The target is an arthropod MADF domain-containing protein: MEWSSEVIMEFLDLYEGEPVIWNQHHKDRNQVYDAWKRIQNKISIECSLKELKKKKENLMATYRKLAMKVKNSSRSGAGTCEVYKPEWFAYDKMASFLNTVYTPRETKTTEVMVISY

The starting antibody Fv, numbered sequentially along each chain, is: VH: EVQLLESGGGLVQPGGSLRLSCAASGFISSHDIMSWVRQAPGKGLEWVSSIMIGSGSTYYADSVKGRFTISRDNSKNTLYLQMNSLRAEDTAVYYCARDGWSWTGSEEGMDVWGQGTTVTVSS VL: QAVLTQPASLSASPGASASLTCTLRSGLSVGRFHIYWYQQKPGSPPQYLLRYKSDSDKQQGSGVPSRFSGSKDASANAGILLISGLQSEDEADYYCMIWRLLRWVFGGGTKLTVL

A model of the two together, with the target as the first chain:
């Protein structure tokens, strides 16, 4: 199901508040389940835990691709005004709390553009 | 178990500033959402602002955005509402409220309320 | 257009039942929301009564009598607070509330008068 940008931003705020899910060294299975239930209870649409987790994976895939493009654009000695700036409405929000726990994997220059959300 | 006590209300002129405090006794979880809710004389409840304790994310009603700031002192278990550029329509009783979470996975909504503090904006 | 609409007043006799409605605006589906209910008496802060999403997903507030219950009327797009066996102390203002798009939203409130 396609989520509106408003619902996506709501999800990201709720998700940010559940570091047990996105902080890699802190994975108590019961706490992770409870965290997803809290997100499900607060989000403005009806969706299953499976749908929430699937949407999270899609958003992370998009974020990782854009974060890698930002990292690669800064490696050539470009100034800050020449660094790639993603136009995706969710990028800055996801970067604000995921930069400390996500390390983009080095790949060659092949990246697939994410065109819609 | 959790108790909330507001303070800092008073009489202030239009355009003035005031800072409200909400002292919490008892445990405030990182999963809680703390809110300010106001009620003008003879009127209904109006949500003003919230802070998600875990992330520090803040949210505001359109009527107060840019004038009010919600914040929290981590060391004192205290919530604040900084109110600037006050207007006559901001006159109300201001309540502090907690939205808690239970281990059964159900949300309780604003289950704990303070007694309120009165703000009067008048020349 | 208000997000939540409640009738301004309602009267009922002691011992009867009162059915308080909280109607969501067009474009919102009541089935998707937890509906929170609050009671407020003059000079006092609101008191949490209950939350209702479905019969399998609901919560009674601590110390709230079982004669207070929640339901929904999907055809009216409304949450419902049912108060059975009305007592004189049930005379109060009643507010519904939802969480939507990172905001709490209150209804305008219903003044319940018990004859």
């Amino acid at each position: 199901m396609e989520w509106s940008s408003e619902v996506i931003m709501e999800f990201l705020d709720l998700y940010e508040g559940e570091p047990v899910i996105w902080n890699q060294h802190h994975k108590d299975r019961n706490q992770v389940y409870d965290a997803w239930k809290r997100i499900q209870n607060k989000i403005s649409i009806e969706c299953s835990l499976k749908e929430l987790k699937k949407k999270k994976e899609n958003l992370m895939a998009t974020y990782r691709k854009l974060a890698m493009k930002v990292k690669n654009s800064s490696r050539s000695g470009a100034g800050t005004c020449e660094v790639y700036k993603p136009e995706w409405f969710a990028y800055d929000k996801m970067a604000s709390f995921l930069n400390t726990v996500y390390t983009p994997r080095e790949t060659k220059t092949t990246e697939v553009m994410v065109i819609s959300y | 178990e959790v108790q909330l006590l507001e303070s800092g209300g008073g009489l202030v002129q239009p355009g003035g500033s005031l800072r409200l405090s909400c002292a919490a006794s008892g445990f405030i979880s990182s999963h809680d959402i703390m809110s300010w809710v106001r009620q003008a004389p003879g009127k209904g409840l109006e949500w003003v602002s919230s802070i998600m304790i875990g992330s520090g994310s803040t949210y505001y009603a359109d009527s107060v955005k840019g004038r009010f700031t919600i914040s929290r002192d981590n060391s004192k278990n205290t919530l604040y509402l900084q109110m600037n550029s006050l207007r006559a329509e901001d006159t109300a009783v201001y309540y502090c409220a907690r939205d808690g979470w239970s281990w059964t996975g159900s949300e309780e909504g604003m289950d704990v309320w303070g007694q309120g503090t009165t703000v009067t904006v008048s020349s | 257009q208000a997000v939540l609409t409640q009738p301004a007043s309602l009267s009922a006799s002691p011992g009867a039942s009162a059915s308080l409605t909280c109607t969501l605006r067009s474009g919102l589906s009541v089935g998707r929301f937890h509906i929170y209910w609050y009671q407020q008496k003059p000079g006092s802060p609101p008191q949490y009564l209950l939350r209702y999403k479905s019969d399998s997903d609901k919560q009674q507030g601590s110390g709230v009598p079982s004669r207070f219950s929640g339901s929904k009327d999907a055809s009216a797009n409304a949450g419902i607070l049912l108060i059975s066996g009305l007592q004189s102390e049930d005379e109060a203002d009643y507010y519904c509330m939802i969480w939507r798009l990172l905001r709490w939203v209150f209804g305008g409130g219903t003044k319940l008068t018990v004859l």

All structures and binding outcomes here are computational estimates, and none has been measured.

The first step, heavy D99→E in CDR-H3, lowers predicted affinity. The aspartate forms a salt bridge with target K42, whereas the glutamate variant cannot be placed reliably on the target. Since the charge is unchanged, side-chain length probably matters here. The starting design remains the current lead.

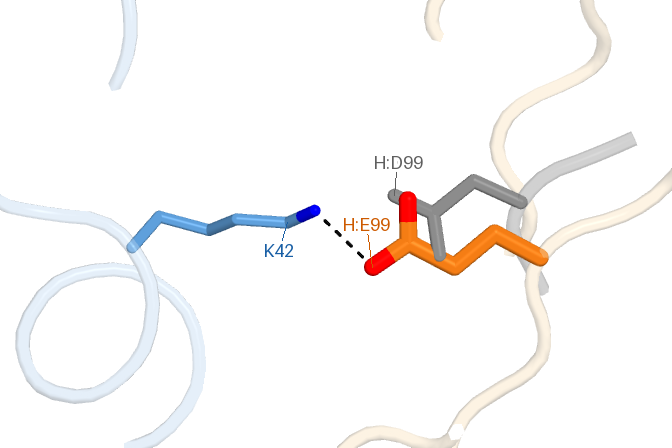
Heavy D99→E is shown with the old side chain in gray, the new one in orange and target K42 in blue. Throughout, dashed lines are the polar contacts of just the one model drawn; the discussion ignores those that don't recur across predictions.

Heavy I33→D, in CDR-H1, is predicted to impair binding. The isoleucine only grazes target K42, and with aspartate the binding mode becomes uncertain. A nearby lysine does not guarantee a salt bridge, and this position may need its hydrophobic character.

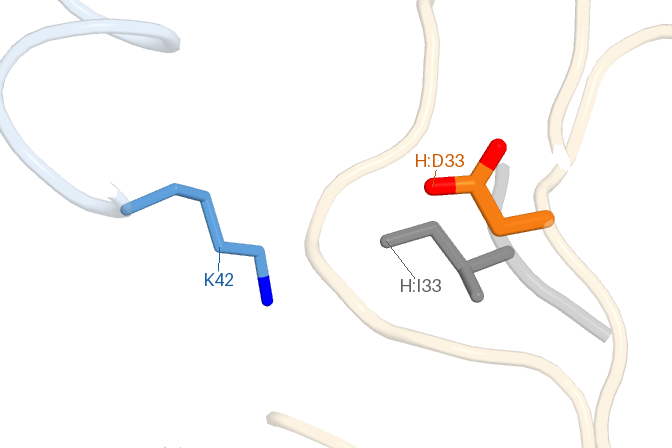
Heavy I33→D appears beside target K42, with the variant laid onto the earlier design's pose.

Light L102→Y, in CDR-L3, is expected to hurt. Leucine rests against target E10 and D13, but the tyrosine variant yields no dependable complex. The larger, stiffer ring may fit poorly against this helix.

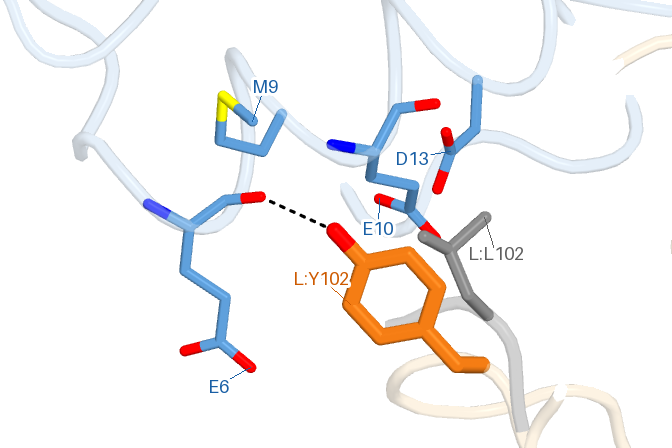
Light L102→Y is shown with target E6, M9, E10 and D13.

With light D57→L in CDR-L2, predicted affinity is lower. The aspartate makes only marginal contact with target N41, and the variant's placement is unclear, so the contacts do not explain the loss.

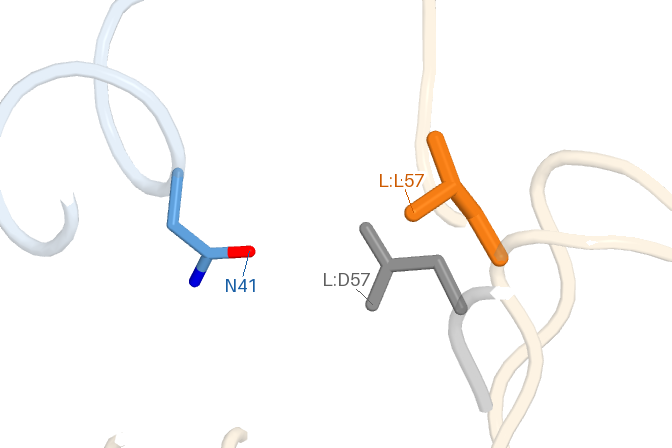
Light D57→L is drawn next to target N41.

Heavy H31→Y, in CDR-H1, is predicted to impair binding. Histidine hydrogen-bonds to target E18 and R38 and also lies against that arginine. The tyrosine variant has no trustworthy docked arrangement, perhaps because its longer side chain cannot reproduce histidine's polar geometry.

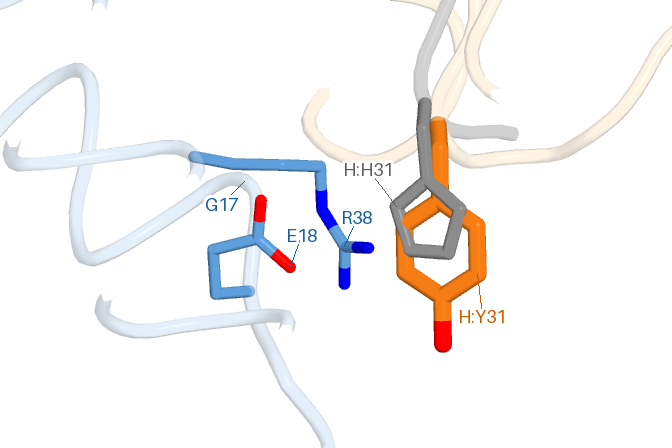
Heavy H31→Y appears with target G17, E18 and R38.

Heavy W101→F, in CDR-H3, leaves predicted affinity about the same. Phenylalanine keeps tryptophan's contact with target R38 and adds one with K42, while light H34 loses its packing against target N41. Either aromatic ring seems adequate, and the current lead keeps tryptophan.

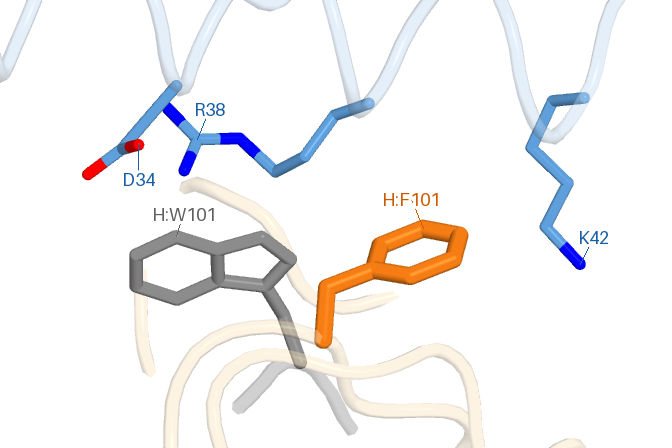
Heavy W101→F is shown with target D34, R38 and K42.

Heavy I33→F is expected to hurt binding. Isoleucine's glancing contact with target K42 gives way to an unreliable model of the complex. As both a small acid and a large aromatic fare worse, isoleucine's particular shape may help support the binding loops.

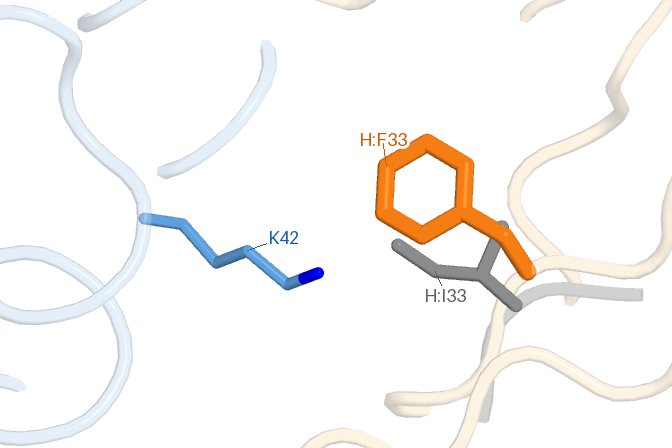
Heavy I33→F is drawn beside target K42.

Light R32→K, in CDR-L1, is predicted to improve binding. Arginine brushes target S44, I45 and E46, while lysine brushes only E46. Elsewhere, heavy H31 loses its hydrogen bond to target E18, and light H34 its packing against target N41. These contacts do not account for the gain, but the variant becomes the current lead.

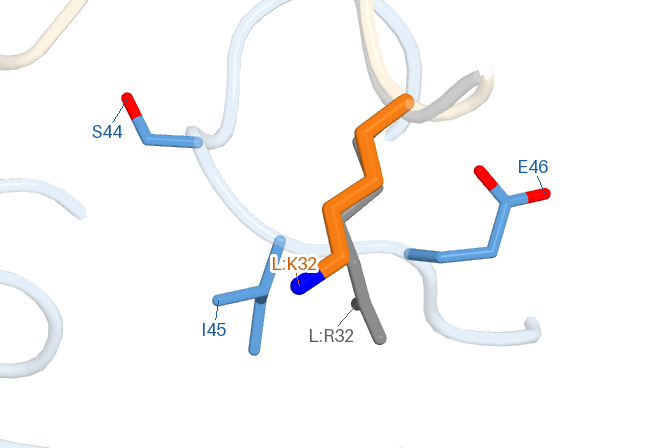
Light R32→K appears with target S44, I45 and E46.

With heavy G54→F in CDR-H2, predicted affinity is much higher. Glycine has no consistent contact with the target, whereas phenylalanine lies against target G17, P19 and W22. The hydrogen bond from heavy H31 to target E18 also returns. Exposed backbone, a proline ring and an indole all suit an aromatic partner, so burying this patch probably drives the gain. The mutation joins light K32 in the current lead.

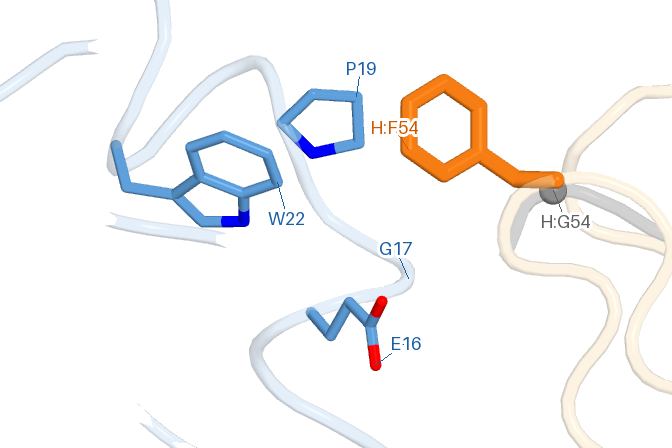
Heavy G54→F is shown with target E16, G17, P19 and W22.

Heavy Y59→L, also in CDR-H2, is predicted to impair binding severely. Tyrosine both presses against target D13 and hydrogen-bonds to it, and the leucine variant has no well-defined binding mode. Ring and hydroxyl disappear together, so their contributions cannot be separated.

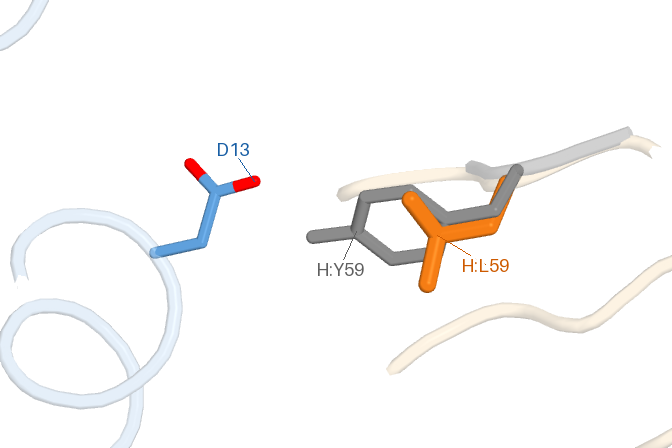
Heavy Y59→L appears beside target D13, with the variant superimposed on the earlier design's pose.

Light L102→H gives much lower predicted affinity. Histidine still lies against target E10 and D13, but the backbone hydrogen bond that leucine makes to E10 in the current lead is gone, as is the packing of heavy Y59 against D13. Together with the tyrosine result, this suggests that an aliphatic side chain seats the loop better than a ring bearing polar atoms.

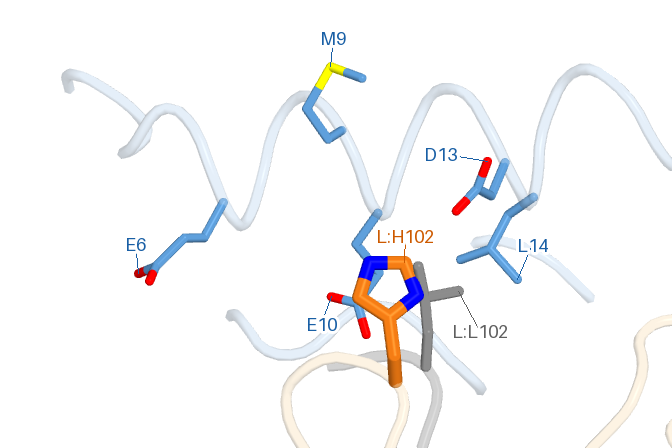
Light L102→H is drawn with target E6, M9, E10, D13 and L14.

One residue along CDR-L3, light L101→G is expected to hurt badly. Leucine nestles against target E6 and S44, while its backbone hydrogen-bonds to E10 and S44. Glycine merely skims those last two, and heavy Y59 again loses its packing against target D13. Although glycine has the same backbone groups, its flexibility and missing side chain probably leave them poorly positioned.

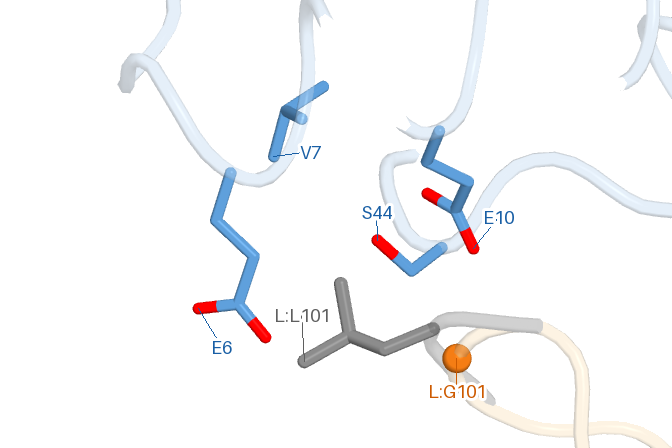
Light L101→G is shown with target E6, V7, E10 and S44.

Heavy S57→R, in CDR-H2, is predicted to improve binding. Serine scarcely reaches target E16 and K93. Arginine lies along target D13 and E16, forms salt bridges with both and hydrogen-bonds to S96, which apparently outweighs the nearby positive charge of K93. Light K32 also gains a hydrogen bond to the backbone of target S44. Heavy Y59 loses its packing against D13 here too, so that loss alone is unlikely to explain the previous two outcomes. The current lead takes on the arginine.

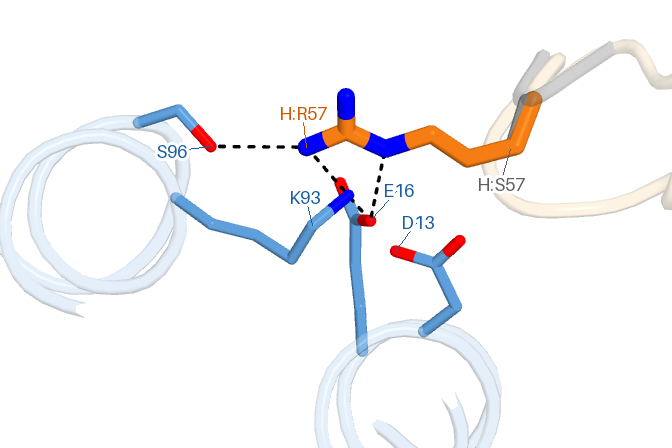
Heavy S57→R appears with target D13, E16, K93 and S96.

With heavy F54→Y, predicted affinity is essentially unchanged. Both rings cover target G17 and P19, suggesting that the ring supplies the benefit and the hydroxyl adds little. Phenylalanine stays.

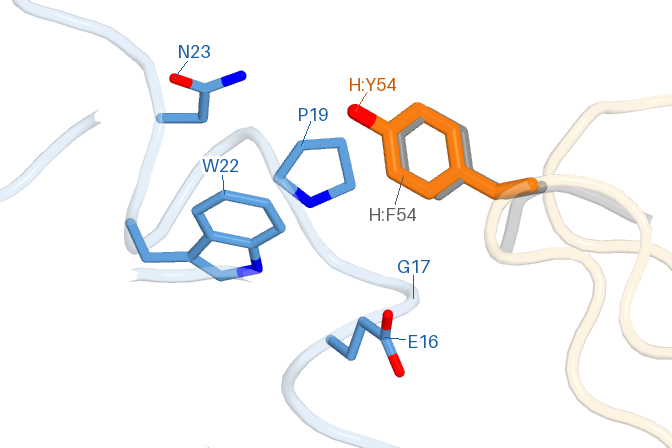
Heavy F54→Y is drawn with target E16, G17, P19, W22 and N23.

Light G31→N, in CDR-L1, is expected to neither help nor hurt. Glycine makes faint contact with target E46, while asparagine finds no lasting partner. Light K32 loses its hydrogen bond to the backbone of target S44, apparently at little cost. The mutation is not carried forward.

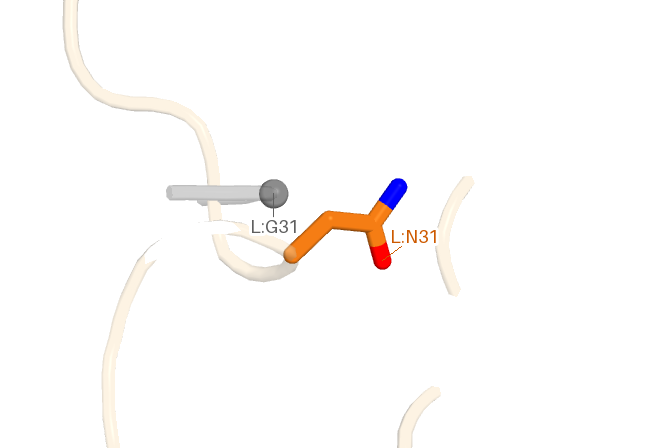
Light G31→N is shown with no target residue near enough to draw.

The best design of the series combines light R32→K + heavy G54→F + heavy S57→R. Its modelled interface is confident, and its predicted affinity is much higher than that of the starting design.

Its sequence is: VH: EVQLLESGGGLVQPGGSLRLSCAASGFISSHDIMSWVRQAPGKGLEWVSSIMIFSGRTYYADSVKGRFTISRDNSKNTLYLQMNSLRAEDTAVYYCARDGWSWTGSEEGMDVWGQGTTVTVSS VL: QAVLTQPASLSASPGASASLTCTLRSGLSVGKFHIYWYQQKPGSPPQYLLRYKSDSDKQQGSGVPSRFSGSKDASANAGILLISGLQSEDEADYYCMIWRLLRWVFGGGTKLTVL

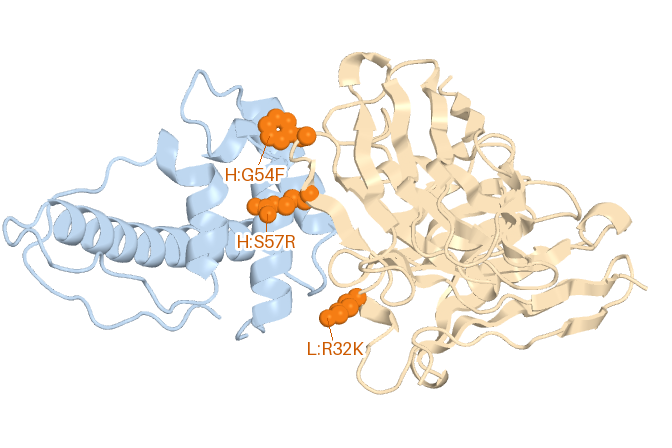
The whole final complex is shown with the target in pale blue, the binder in pale orange and the side chains that differ from the start as orange spheres.

Against this target, the predictions favor an aromatic ring at heavy 54, either phenylalanine or tyrosine, over target G17 and P19. Along the target's acidic helix, they favor a long, positive arginine at heavy 57 to reach D13 and E16, and a hydrogen-bonding tyrosine at heavy 59 for D13. Leucines at light 101 and 102 supply packing and appear to position the CDR-L3 backbone against target E10 and S44.

On the basic side, target R38 is best served by histidine at heavy 31 and an aromatic at heavy 101. Target K42 pairs with the short aspartate at heavy 99 and lies against light W99 and W104, neither of which is varied here. Lysine is preferred to arginine at light 32, though the reason is unclear.

The predictions argue against lengthening heavy D99, enlarging heavy H31 to tyrosine, trading heavy Y59 for leucine, stripping the side chain from light L101 or placing polar rings at light 102. They also favor keeping heavy I33 and light D57, which make little contact with the target yet lose predicted affinity with each replacement tried.